Redesigning a nanobody against a bacterial NifU domain

The target was a bacterial NIF system FeS cluster assembly NifU C-terminal domain-containing protein: MKPVMSEKAQLVAEDVAPEDREIADQIKDLLETRVRPAVAGDGGDIIFRGFRDGVVTLKMQGSCAGCPSSTATLKHGIENLLKHYIPEVQSVTQAA

The starting binder was a 122-residue nanobody: QVQLQESGGGLVQAGGSLRLSCAASGTIIEGNIGGWYRQAPGKEREFVATITRRGFTRYADSVKGRFTISRDNAKNTVYLQMNSLKPEDTAVYYCAVEIFIGRDINRREYYWGQGTQVTVSS

Computed backbone of the complex, before any changes:
């Protein structure tokens, strides 16, 4: 049985270091309350995939997923939102 | 729609404490970041504190360690506990809820209460 089952490993965030659990929870709270409602109006959604070394990874779905210019604008908007509230965030990237 | 009602303001001596309350009526609003802002005479309205739905807080540097924002979901109410008050804390304090309008997630629009006066005498 491996350390991966430690108390830190019980965090449910996708790619998140155990010590960053609270930061990831703050990120997810902002995504749920501010971002998901905004993109739902356009038929889109986003999924939190991870936070590592200051980089937030998101998966974009629906109408947001296939348009590079809309995706880039949304990514930068999310980046600005998160950096405003969460100093540990440096950038946002889209999952492949 | 949301209506916000502040209470708890008043006159207090420097070093004292006050607890502000902001009762929201109607449904819990989308966007769901509660906050307190203040405006002193002749100055612009400034940020004091915010609290998210899940209880994460953010404070202006000028109030960190002295003020505490909290939330009671059962009462649909946001609080601001103000300790170690200073004359420069004198202002009208406004409760706000941040709302999202349109696609610009960085545009912050607010529902506001009517304000409650806090006066800190030396």
């Amino acid at each position: 049985m491996k350390p991966v089952m430690s108390e830190k490993a019980q965090l449910v965030a996708e790619d998140v270091a155990p010590e960053d659990r609270e930061i990831a929870d703050q990120i997810k709270d902002l995504l749920e309350t501010r971002v998901r409602p905004a993109v739902a109006g356009d038929g889109g959604d986003i999924i939190f995939r991870g936070f590592r070394d200051g980089v937030v990874t998101l998966k974009m779905q629906g109408s947001c997923a296939g348009c590079p210019s809309s995706t880039a604008t949304l990514k930068h908007g999310i980046e600005n939102l998160l950096k405003h509230y969460i100093p540990e965030v440096q950038s946002v990237t889209q999952a492949a | 729609q949301v209506q916000l009602q502040e209470s708890g303001g008043g006159l207090v001596q420097a070093g004292g404490s006050l607890r502000l309350s902001c009762a929201a009526s109607g449904t819990i609003i989308e966007g769901n970041i509660g906050g307190w802002y203040r405006q002193a005479p002749g100055k612009e309205r400034e940020f004091v504190a915010t609290i998210t739905r899940r209880g994460f807080t953010r404070y202006a540097d000028s109030v960190k360690g002295r003020f505490t924002i909290s939330r009671d979901n059962a009462k649909n109410t946001v609080y601001l506990q103000m300790n170690s008050l200073k004359p420069e804390d004198t202002a009208v304090y406004y409760c706000a809820v941040e709302i999202f309008i349109g696609r610009d997630i960085n545009r912050r629009e607010y529902y506001w209460g009517q304000g409650t006066q806090v006066t800190v005498s030396s």

The site was largely helical. The nanobody's CDR2 loop lay against target D25, Q26, D29 and T33, while CDR3 reached R34, V35, A38 and D42, along with the stretch from G77 to Y85.

Every structure and outcome here reflects a model's prediction, not a lab measurement. Each mutant was compared with the parent sequence, the best design up to then. Replacements were all in the binder, which is numbered sequentially rather than by an antibody scheme.

Mutant 1. Think of R to K at position 54, F to H at 100, I to P at 105 and N to D at 106 as a predicted downgrade to binding. The original residues had touched target D29, A38 and the patch around G77. The mutant had no reliable pose, leaving the cause open.

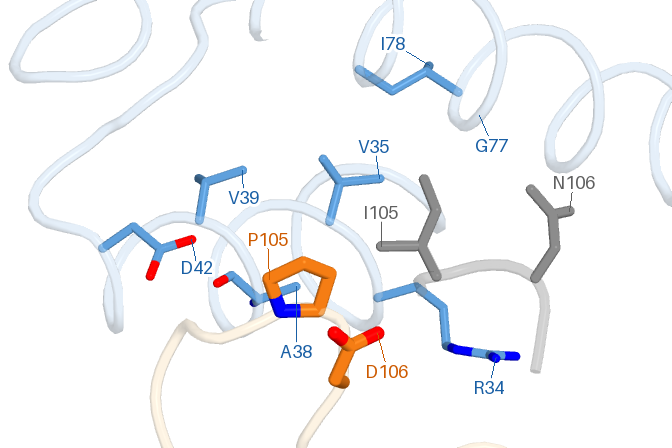
I to P at 105 and N to D at 106, overlaid on the parent's pose near target V35, G77 and I78, with old side chains gray, new ones orange and target residues blue. These views use one predicted model apiece and draw its polar contacts as dashes; some don't hold up in repeat predictions, and the text doesn't count them.

Mutant 2. Modelling just F to H at position 100 and I to P at 105 suggested poorer binding. In CDR3, F100 had rested on target A38, and I105 on V35, G77 and I78. Both replacements reduced hydrophobic bulk, but without a trustworthy pose, their effect on packing was unclear.

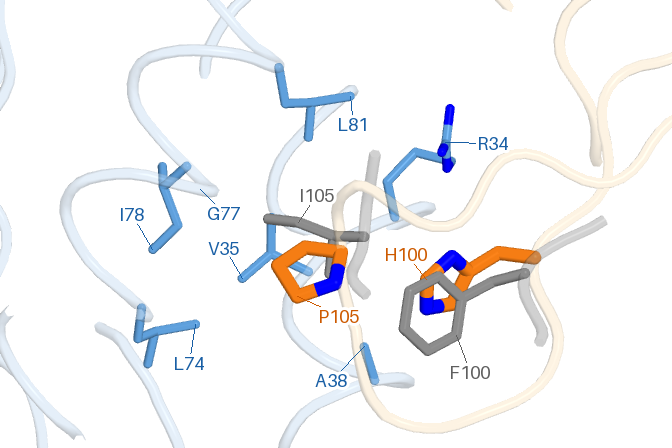
F to H at 100 and I to P at 105, near target V35, A38 and I78.

Mutant 3. The computed effect of I to K at position 33, F to Y at 100, G to A at 102 and R to L at 103 was detrimental. No convincing pose emerged. Binder I33, in CDR1, had packed against target R34 and Y85, so lysine may have brought like charges together. Leucine also could not keep binder R103's salt bridge to target D42.

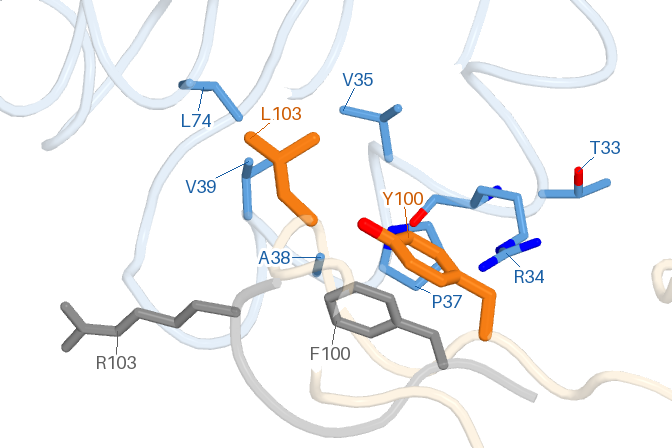
R to L at 103 and F to Y at 100, overlaid on the parent's pose near target R34 and A38.

Mutant 4. With T to H at position 52 and R to N at 108, predicted target engagement fell. Binder T52 had hydrogen-bonded to target D29. Binder R108, although close to the like charge of target R34, had packed on H84 and bonded to Y85. The model could not place this mutant confidently.

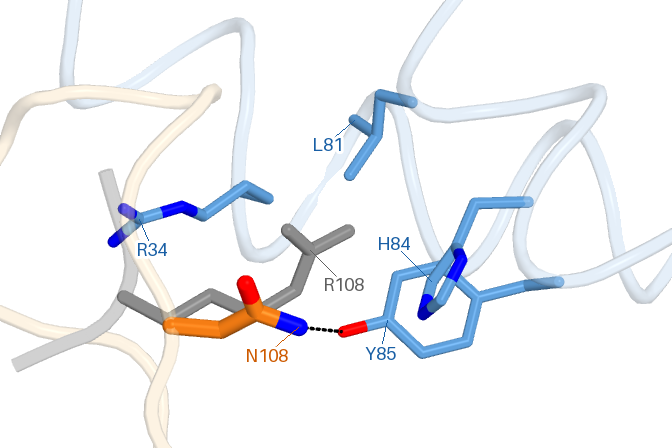
R to N at 108, near target R34, H84 and Y85.

Mutant 5. For R to S at position 54, G to S at 102, R to L at 103 and R to Y at 108, modelled binding trailed the parent's. The pose was again uncertain. Removing these arginines, including those beside target D29 and D42, may have weakened attraction to the acidic residues.

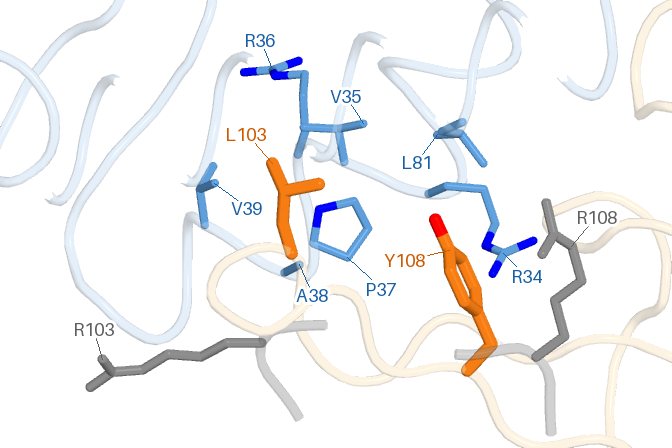
R to L at 103 and R to Y at 108, overlaid on the parent's pose near target R34, A38 and L81.

Mutant 6. Introducing T to F at position 50 and E to Y at 98 lowered predicted affinity. Binder T50 had made no lasting contact, but E98 had formed a salt bridge with target R34 and a hydrogen bond with Y85. Losing that acid or crowding the interface with rings might explain the lack of a dependable pose.

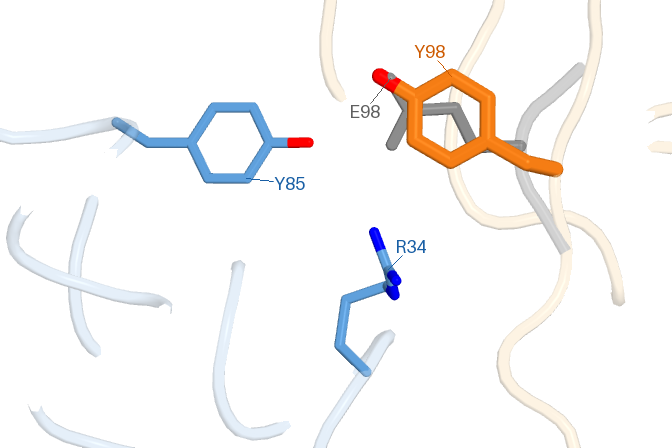
E to Y at 98, overlaid on the parent's pose beside target R34 and Y85.

Mutant 7. Think of T to E at position 52 and F to Q at 100 as roughly neutral for predicted binding. Binder E52 traded a hydrogen bond to target D29 for a like-charge encounter with it. Binder Q100 left target A38 to pack and hydrogen-bond with R34, and binder R53 and R54 gained contacts with T33. Gains and losses perhaps cancelled, and the starting sequence remained the parent.

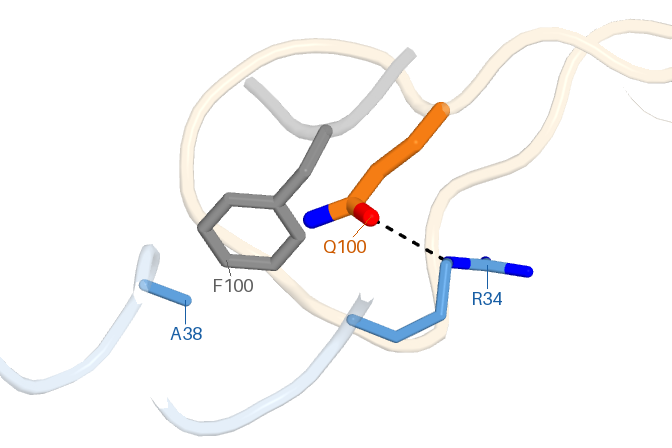
F to Q at 100, near target R34 and A38.

Mutant 8. Modelling G to S at position 31, G to Q at 102, R to K at 107 and R to E at 108 suggested weaker binding. Of the original residues, only R108 had substantial target contacts. An acid there might have been expected to suit target R34, but no credible pose formed.

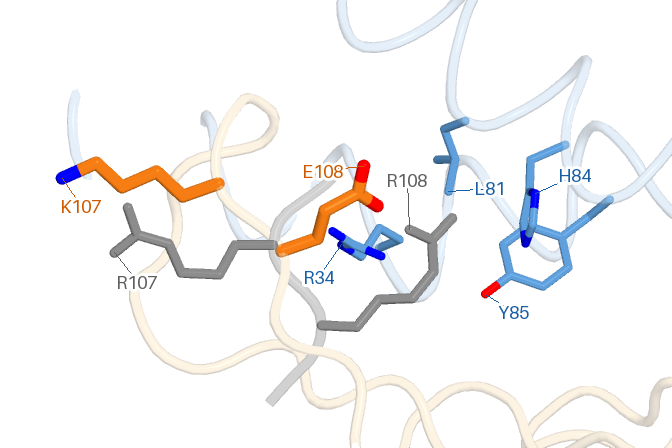
R to E at 108 and R to K at 107, near target R34, H84 and Y85.

Mutant 9. The predicted effect of T to M at position 52, R to V at 53, E to D at 98 and F to H at 100 was favorable. Binder M52 gave up the bond to target D29 and packed on Q26, L30 and I86, a largely hydrophobic spot plausibly suited to its long, flexible side chain. Binder V53 stayed on target T33, and H100 shifted from A38 to R34. The shorter D98 kept its bonds to target R34 and Y85 while adding packing on Y85. The credit was shared, and this became the parent sequence.

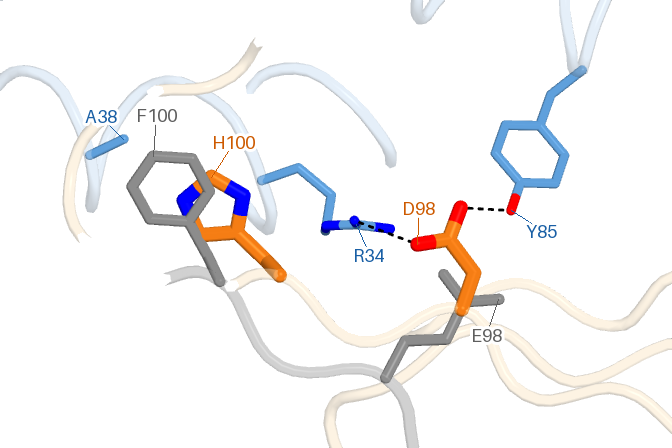
E to D at 98 and F to H at 100, near target R34, A38 and Y85.

Mutant 10. With M to T at position 52, R to K at 54, D to E at 98 and I to P at 105, computed engagement dropped sharply. No reliable pose remained. The reversions at 52 and 98 removed side chains that had packed on target L30, I86 and Y85, a possible but unisolated cause.

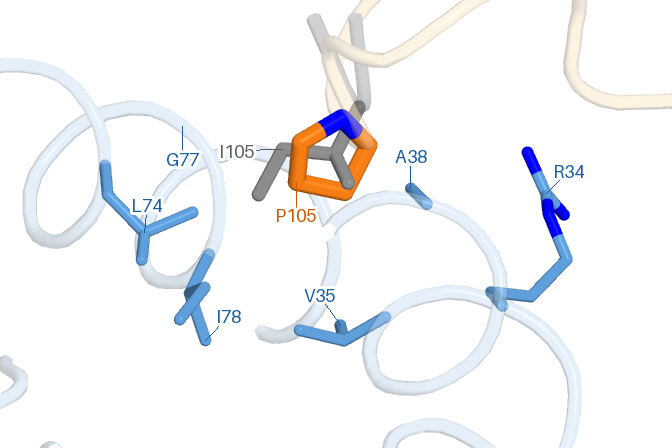
I to P at 105, near target V35, A38 and I78.

Mutant 11. For R to G at position 54 and I to P at 105, predicted binding far surpassed the parent's. Binder G54 lost side-chain packing but kept the backbone hydrogen bond to target D29. Binder P105 packed on target V35, A38 and L74, and H100 gained a bond to R34's backbone. Glycine frees a loop and proline stiffens one, so loop shape may have mattered. Proline had also appeared in losing mutants, so any benefit seemed to depend on context. Both replacements were carried forward.

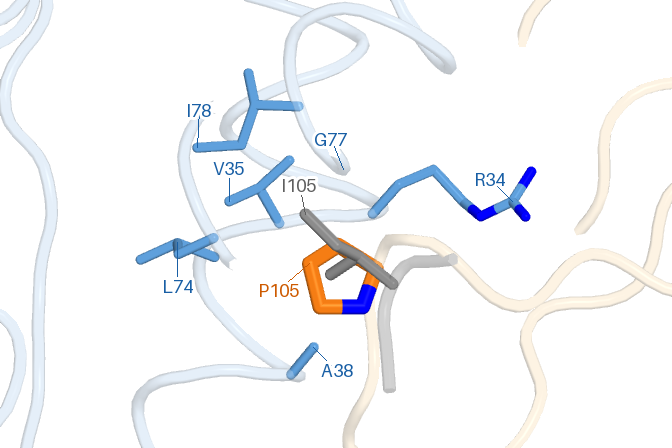
I to P at 105, beside target V35, A38 and L74.

Mutant 12. Introducing M to T at position 52 and H to W at 100 greatly lowered predicted affinity. Binder T52 regained its bond to target D29 but abandoned Q26, L30 and I86. Binder W100 packed on target R34 and A38 but lost the bond to R34's backbone, and binder R108 left H84. The new contacts apparently compensated poorly.

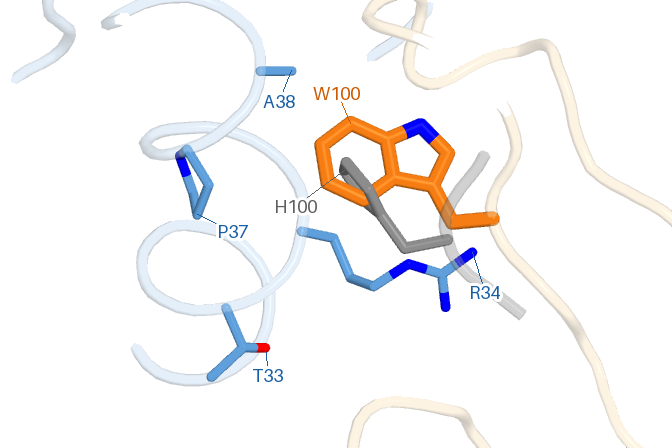
H to W at 100, near target R34 and A38.

Mutant 13. Think of M to I at position 52 and R to N at 107 as a major predicted downgrade. The model found no confident placement. Binder R107 had only grazed target R34, so suspicion fell on position 52, where branched isoleucine may have fitted against target L30 and I86 less well than methionine.

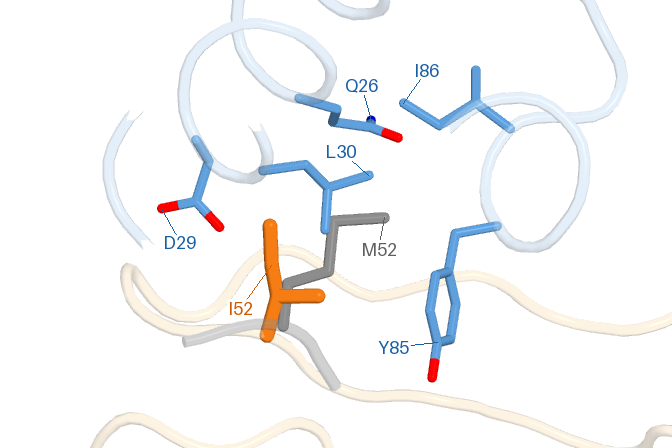
M to I at 52, overlaid on the parent's pose near target Q26, L30 and I86.

Mutant 14. Modelling I to D at position 33, M to I at 52, R to G at 103 and R to E at 108 suggested far poorer binding. The replaced residues had packed on target Y85, L30, A38 and H84, respectively. With so much disturbed and the pose unresolved, no single replacement could be blamed.

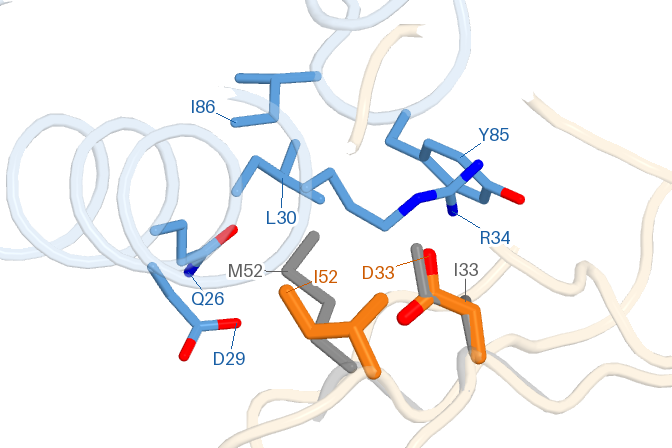
M to I at 52 and I to D at 33, overlaid on the parent's pose near target L30, R34 and Y85.

Mutant 15. The computed effect of I to T at position 99 and R to T at 103 was favorable. Position 99 only brushed target R34 either way. Binder R103 had lain on target A38 and G41, whereas compact T103 settled against V35, L74, G77 and I78, a nonpolar patch that probably suited its methyl group. Around target R34, binder D98's salt bridge and H100's contacts gave way to backbone bonds from G31 and D98 and packing by I101. This became the parent sequence.

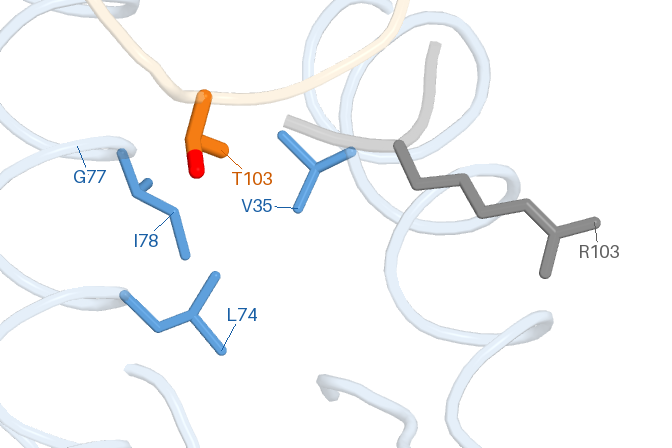
R to T at 103, with the old binder overlaid on the new pose beside target V35, L74, G77 and I78.

Mutant 16. With T to Q at position 103 and Y to T at 110, predicted engagement declined. The longer, more polar Q103 left the nonpolar patch and only skimmed target A38, G41 and D42. Binder Y110's hydrogen bonds to target H84 and Y85 vanished, as did I101's packing on R34 and P37. Either replacement could have been responsible, and neither was kept.

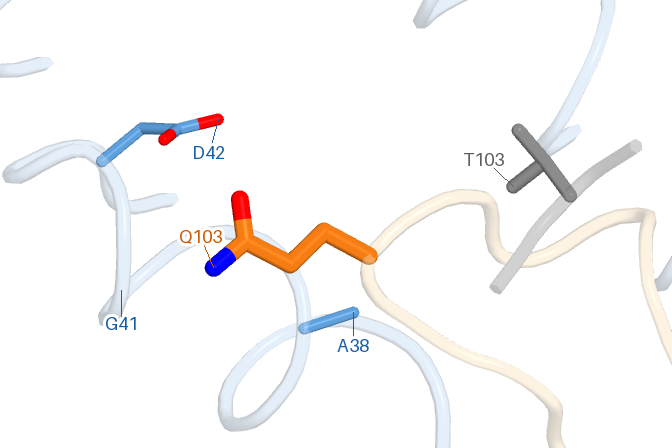
T to Q at 103, with the old binder overlaid on the new pose near target A38, G41 and D42.

The best design was mutant 15, with a confidently modelled interface and far better predicted binding than the start: QVQLQESGGGLVQAGGSLRLSCAASGTIIEGNIGGWYRQAPGKEREFVATIMVGGFTRYADSVKGRFTISRDNAKNTVYLQMNSLKPEDTAVYYCAVDTHIGTDPNRREYYWGQGTQVTVSS

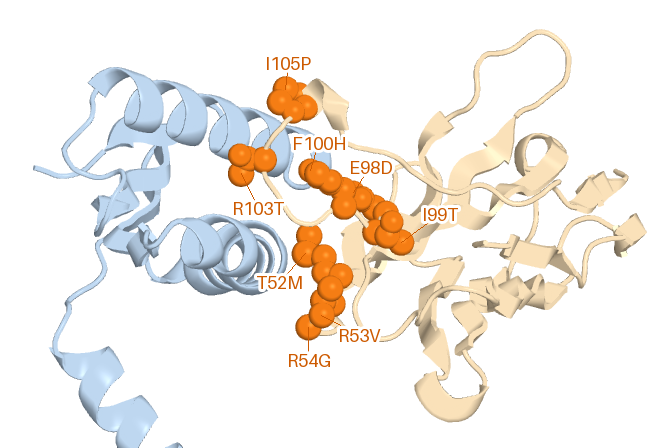
The final complex, with the target pale blue, the binder pale orange and side chains that differ from the start as orange spheres.

What did this target want? In CDR2, the predictions favored flexible, hydrophobic M52 against target Q26, L30 and I86, V53 on T33, and G54 offering its backbone to D29. Binder F56 packed along the same helix, and R58 formed a salt bridge with target E88. Around target R34 and Y85, they favored packing from binder I33 and I101, backbone bonds from G31 and G102, and hydrogen bonds from a short acid at 98 and tyrosine at 110. Compact T103 suited the target's V35, L74 and I78 patch, with binder P105 and R108 meeting N80.

The predictions argued against trading away M52, putting a charge at 33, replacing R108 or Y110, or placing tyrosine at 98 or glutamine at 103. Since replacements always came in groups, these preferences were inferences, best supported at position 52.